# Tuning an antibody Fv against an ArsR family transcriptional regulator

The target is an ArsR family transcriptional regulator, or possibly one domain of it: MIVVPDKTMKLKYSIIGAGSRILKELDTPQTVSSLWEKVRHSDEVGTFDKYVLILDFLYALGLIEFKEGLLKKVNKNDKEGQMR

The starting Fv, with VH and VL each numbered sequentially: VH: EVQLQESGPSLVKPSQTLSLTCSVTGDSITSDVWSWIRKFPGNKLEYMGYILNPHMIYYHPSLKSRISITRDTSKNQYYLQLNSVTTEDTATYYCARFPMDYWGQGTSVTVSS VL: DIVLTQSPATLSVTPGDSVSLSCRASQSVGSYLHWYQQKSHESPRLLIKYADERASGIPSRFSGSGSGTDFTLSINSVETEDFGMYFCQQDYSTPYTFGGGTKLEIK

The predicted pose of the binder on its target:
């Protein structure tokens, strides 16, 4: 009988898992505050300082953009246009 | 414990640039959102803007043409620059951590000839 | 812009009284409503964050309630150090705004 390690629980609380949760809420552009309202009760995000860290991470990966106070999810077509 | 301290001039002439520094101790400025707020004569408070990182900076729309908020992570400081001031910019200026659980002592700035 | 209307403008009480201060938003701010105390010659101090969460070090006699547009700060058994100005503030929608304040004063 082989016990499989519980990687799913660790990933849920990791930066990557929290980042995926935030990206799901960015179907439409959001302010920092309005996006926080949508995710603040999720186990993956937890606290506002972790939320700030996740936003930094997502921006650095090119997965979100910020313009005129709004956060927007970057998709495949937007990435090509944005990079030019 | 987190502490914030404003520094800068107490008197600025009209049309000049107001420059303020907020020095932060007990926390890294890269881990939170950092605000500037001002309190006018008559106890009216205005939220001027914030910096989360150099790519995520918010400005109050009425100030957008003349405000700049920046940071220096090596000094653990962030800054307010307000261009083309008038007497209507006379206020006490505060730096604060969002959601404003820590405030500086405030610095009084008078704009006068 | 979301207007925050605080009432009453002034509340005169005796130490030991229990009071409620009102903040009404012109449109929903969810739970992004915060309460601050400012005594004479001091900086504002955060009392309640996110409508009902006491900030660190705030005595249990302070409590907040409400969501959406109607919010209340309650002080159970006012103490002499509680006199001063109280402001609500929303950071849900830009521009972020403050209420006009309620002055809590000794009767």

All structures and binding effects here are computed rather than measured, and may be mistaken.

1. VH Ile57, in CDR-H2, only grazes target Phe66. Could I57S weaken the interaction? Yes, it is predicted to, so the parent sequence stays. Serine grazes Phe66 too, and the contacts do not explain the loss.

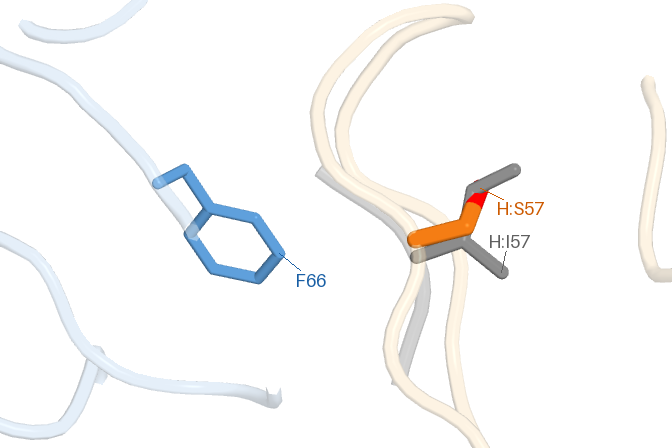
VH I57S beside target Phe66, with the old side chain gray, the new one orange and the target blue. Each close-up shows one of several predicted models, with close polar atoms joined by dashes; the text goes by what most predictions agree on, which may be fewer bonds.

2. VH Tyr50, in CDR-H2, rests against target Val32. Following Y50R, how does the binder compare with the parent sequence? It is predicted to bind far worse, and the swap is dropped. No reliable pose emerges, but a charged side chain plausibly suits this nonpolar neighbor poorly.

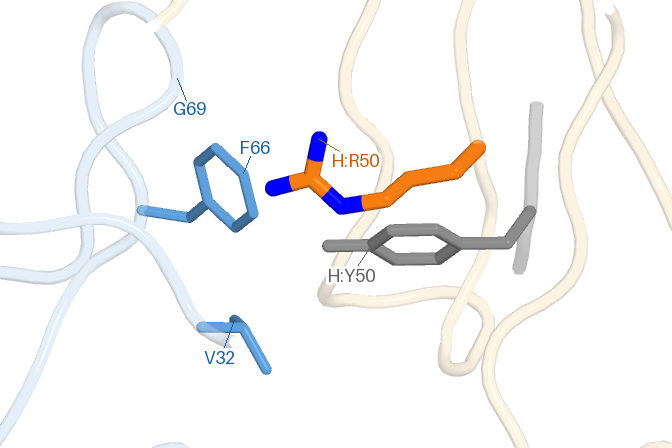
VH Y50R with target Val32, Phe66 and Gly69.

3. VH Ser31, in CDR-H1, brushes target Asp49 and Val52. What is the expected outcome of S31N? Probably unchanged binding, so serine stays. Asparagine sits more fully against Asp49, but that contact seems to add little.

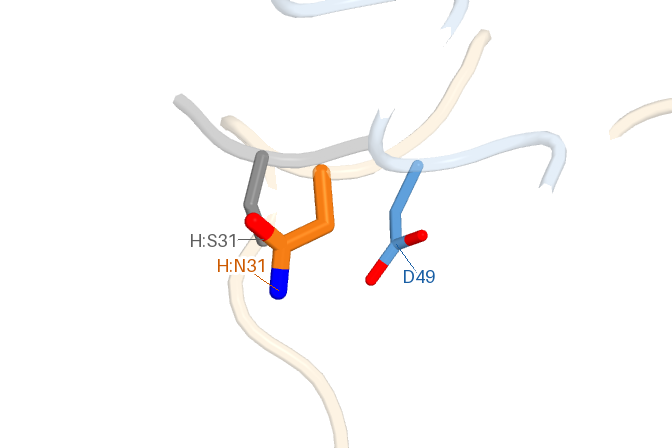
VH S31N with target Asp49.

4. VH Val33, in CDR-H1, lies against target Phe48. Is V33S beneficial, detrimental or neutral? Beneficial, by prediction, and it enters the parent sequence. Serine also meets Phe48, so no new contact accounts for the gain. The site may prefer a polar side chain to a branched, greasy one.

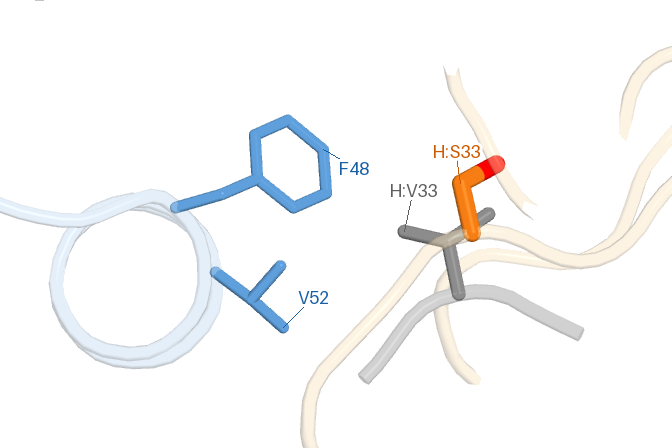
VH V33S with target Phe48 and Val52.

5. VH Tyr58, in CDR-H2, covers Gly69 in a target loop. Does Y58N compromise recognition? Yes, modelled binding is worse, and tyrosine stays. Asparagine touches target Phe66 and Gly69 and hydrogen-bonds to the Gly69 backbone. These additions may not replace a broad ring lying over the backbone that glycine leaves exposed.

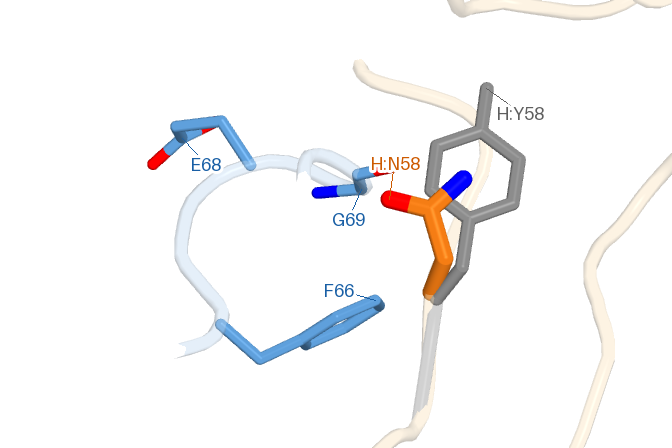
VH Y58N with target Phe66, Glu68 and Gly69.

6. VH Met56, in CDR-H2, nestles among target Leu55, Tyr59, Phe66 and Leu71. Could M56F weaken the interaction? Yes, the predicted loss is large, and methionine stays. Phenylalanine meets the same residues, and VH Leu52 gains contact with target Phe48. However, VH Asp32 leaves Phe48, and VL Tyr50 loses its hydrogen bonds to target Ser33. A rigid ring may shift the whole binder where flexible methionine adapts.

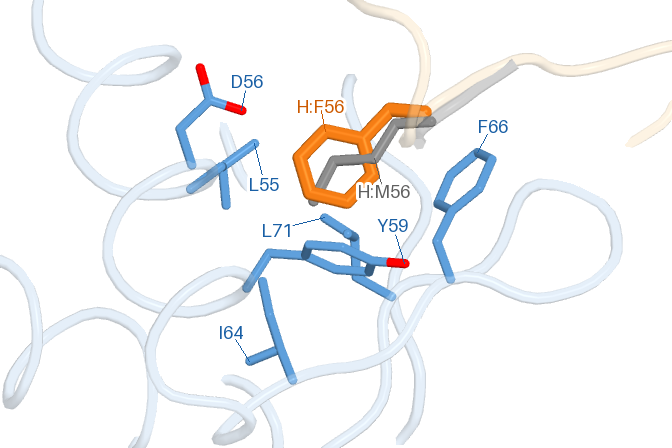
VH M56F with target Leu55, Tyr59, Phe66 and Leu71.

7. VH His55, in CDR-H2, leans on target Tyr59. How does the binder compare with the parent sequence after H55W? Its computed binding is far worse, so histidine remains. Tryptophan reaches target Leu55, Tyr59, Ile64, Phe66 and Leu71 and hydrogen-bonds to target Asp56, while VH Tyr58 gains Phe66. Yet VH Met56 loses Tyr59, and VL Tyr50 loses a hydrogen bond to target Ser33. The bulky ring probably competes with methionine for the same patch.

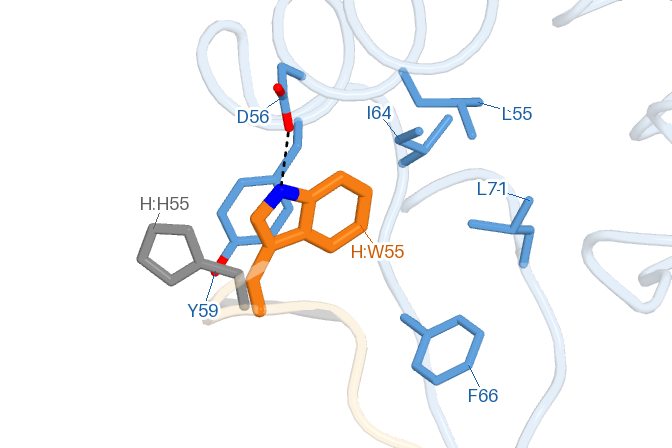
VH H55W with target Leu55, Asp56, Tyr59, Ile64, Phe66 and Leu71.

8. This round returns to VH Tyr58, over target Gly69. What should we expect of Y58H? Probably diminished binding, and the swap is set aside. Histidine touches target Phe66 and Gly69, while VL Tyr50 loses its hydrogen bonds to target Ser33. A smaller, more polar ring apparently cannot stand in for tyrosine.

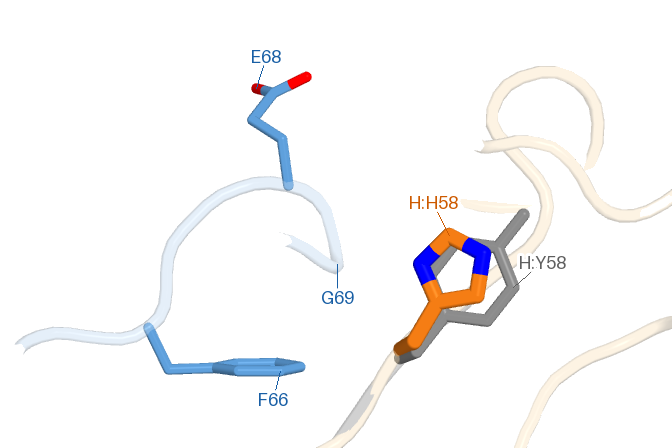
VH Y58H with target Phe66, Glu68 and Gly69.

9. VL Thr94, in CDR-L3, also contacts target Gly69. Would you call T94A beneficial, detrimental or neutral? The prediction is detrimental, so threonine stays. Alanine merely skims target Thr31, and the hydrogen bonds from VL Tyr50 to target Ser33 disappear. Threonine's extra bulk may help seat the binder against the target loop.

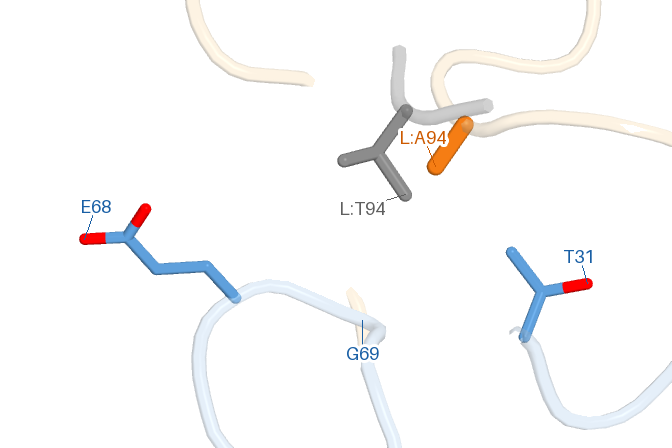
VL T94A with target Thr31, Glu68 and Gly69.

10. VL Asp91, in CDR-L3, touches and hydrogen-bonds to target Ser33, while its backbone bonds to target Thr31. Does D91V compromise recognition? Yes, severely in the prediction, and aspartate stays. Valine still touches Ser33 but makes neither bond. VL Tyr50 also loses its bonds to Ser33, and VL Thr94 leaves target Gly69. Aspartate likely provides a polar anchor that a hydrocarbon side chain cannot.

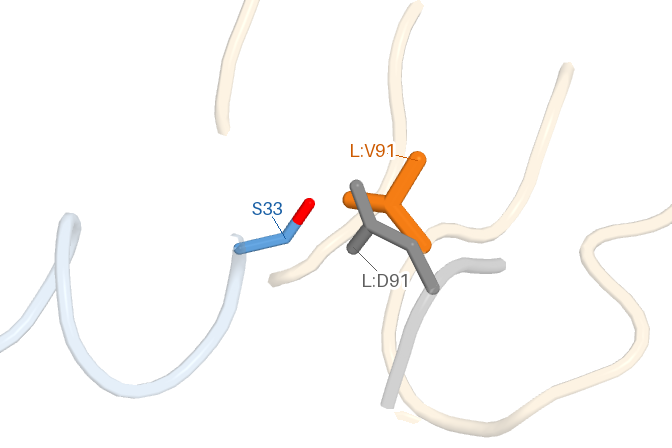
VL D91V with target Ser33.

11. VH Tyr58 still lies on target Gly69. Could Y58I weaken the interaction? Yes, it is expected to weaken it greatly, and the parent sequence stands. The variant cannot be placed with confidence, so its contacts are unknown. Branched isoleucine lacks a flat face, which suggests that shape matters more here than greasiness.

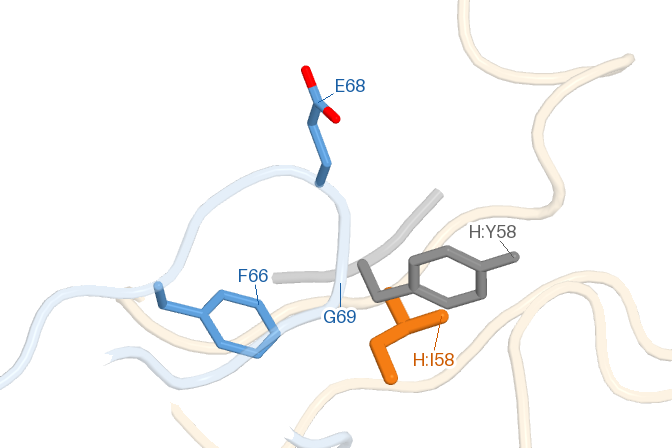
VH Y58I with target Phe66, Glu68 and Gly69.

12. VH Asp32, in CDR-H1, sits against target Phe48. Following D32N, how does the binder compare? It is predicted to bind better and becomes the parent sequence. Asparagine keeps the contact with nearly the same shape. Removing the charge may help beside a nonpolar ring that is followed by the target's acidic Asp49.

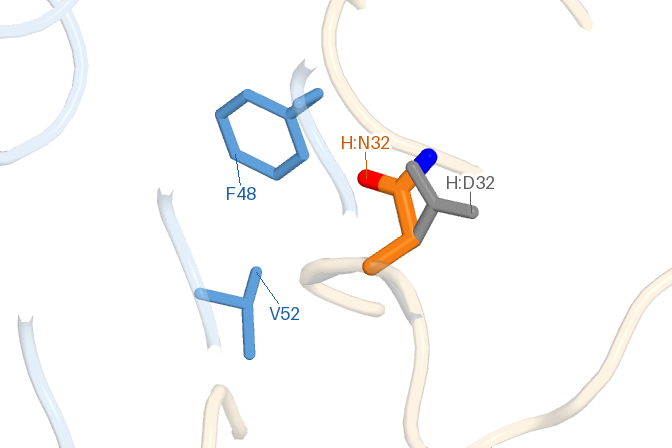
VH D32N with target Phe48 and Val52.

13. VL Tyr32, in CDR-L1, contacts Ser34 and Glu37 on a target helix. What is the expected outcome of Y32N? Probably improved binding, and the swap is carried forward. Asparagine keeps Ser34, gives up Glu37 and hydrogen-bonds to target Ser33, although VL Thr94 loses a bond to the backbone of target Glu68. A short amide may suit these serines better than a large ring.

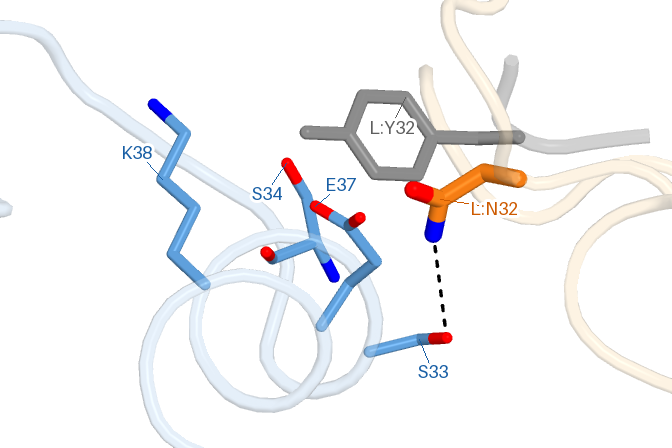
VL Y32N with target Ser33, Ser34, Glu37 and Lys38.

14. VH Met56 still occupies the patch formed by target Leu55, Tyr59, Phe66 and Leu71. Is M56D beneficial, detrimental or neutral? Strongly detrimental, as computed, so it is discarded. There is no trustworthy pose to inspect, but burying a short, charged side chain among hydrophobic ones is probably costly.

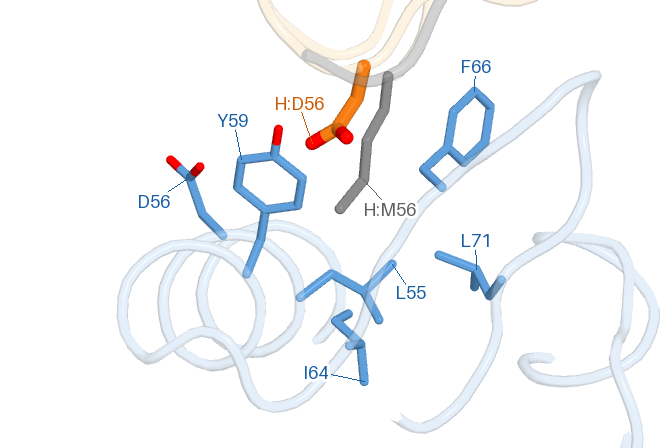
VH M56D, overlaid on the parent's pose, with target Leu55, Tyr59, Phe66 and Leu71.

15. VH Ser33, introduced in round 4, touches target Phe48. Does S33Q compromise recognition? No, predicted binding is about the same, and serine stays. Glutamine keeps the contact, though VH Tyr50 loses target Val32. Since a longer polar residue does about as well, small size alone is unlikely to explain serine's advantage over valine.

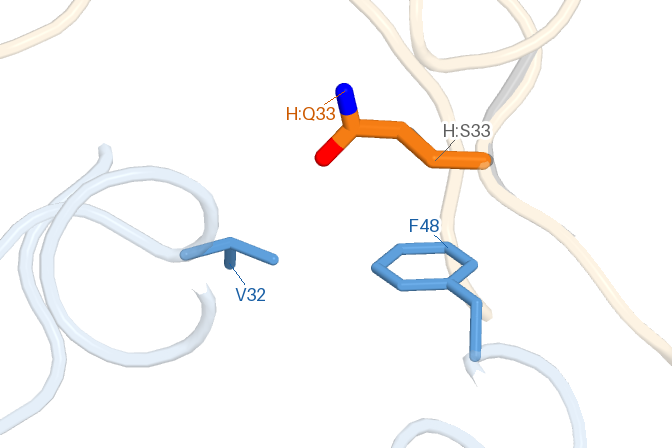
VH S33Q with target Val32 and Phe48.

16. VL Tyr50, in CDR-L2, hydrogen-bonds to the side chain and backbone of target Ser33 and lies against target Trp36, Glu37 and Arg40. Could Y50I weaken the interaction? Unlikely; modelled binding stays similar, and tyrosine is retained. Isoleucine touches only Glu37, and VH Phe98 loses target Ser33. VL Asn32 leaves target Ser34 and moves its hydrogen bond to the backbone of target Ser33. The contacts do not explain this tolerance, which suggests that losing the tyrosine's bonds did not by itself cause the earlier setbacks.

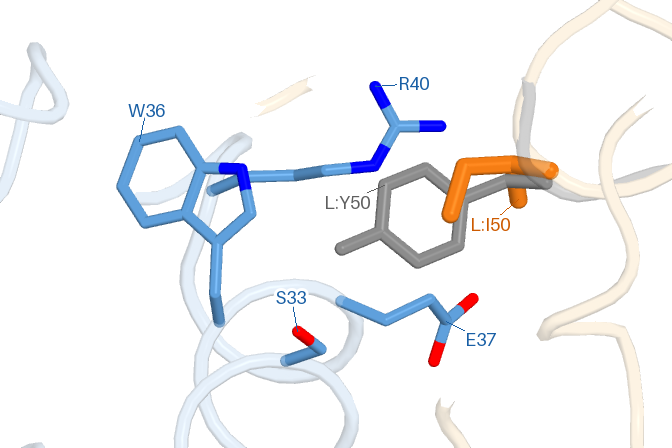
VL Y50I with target Ser33, Trp36, Glu37 and Arg40.

The best design carries VH D32N, VH V33S and VL Y32N, and is predicted to bind far better than the start: VH: EVQLQESGPSLVKPSQTLSLTCSVTGDSITSNSWSWIRKFPGNKLEYMGYILNPHMIYYHPSLKSRISITRDTSKNQYYLQLNSVTTEDTATYYCARFPMDYWGQGTSVTVSS VL: DIVLTQSPATLSVTPGDSVSLSCRASQSVGSNLHWYQQKSHESPRLLIKYADERASGIPSRFSGSGSGTDFTLSINSVETEDFGMYFCQQDYSTPYTFGGGTKLEIK

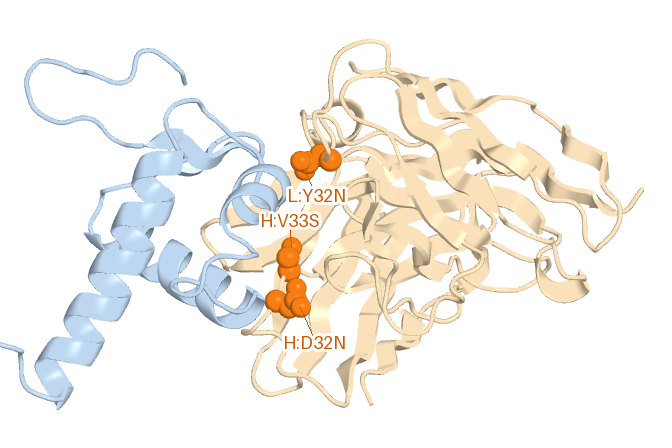
The final complex, with the target pale blue, the binder pale orange and the changed side chains as orange spheres.

What does this target want from a binder? At its hydrophobic patch around Leu55, Tyr59, Phe66 and Leu71, the predictions favor flexible, nonpolar VH Met56 with modestly sized VH His55 beside it. They also favor tyrosine rings at VH 50 and 58, against target Val32 and Gly69, with VL Thr94 supporting the Gly69 loop.

Beside target Phe48, they prefer neutral polar side chains: asparagine at VH 32, and serine or glutamine at VH 33. Around target Ser33, they favor short hydrogen-bonding partners, VL Asp91 and VL Asn32. VH 31 and VL 50 tolerate the swaps tried.

The predictions argue against arginine at VH 50, aspartate at VH 56, larger rings at VH 55 or 56, replacing VH Tyr58, trimming VH Ile57 or VL Thr94, and making VL 91 nonpolar. Extra contacts alone are a poor guide, and a side chain's fit to its site appears to matter more.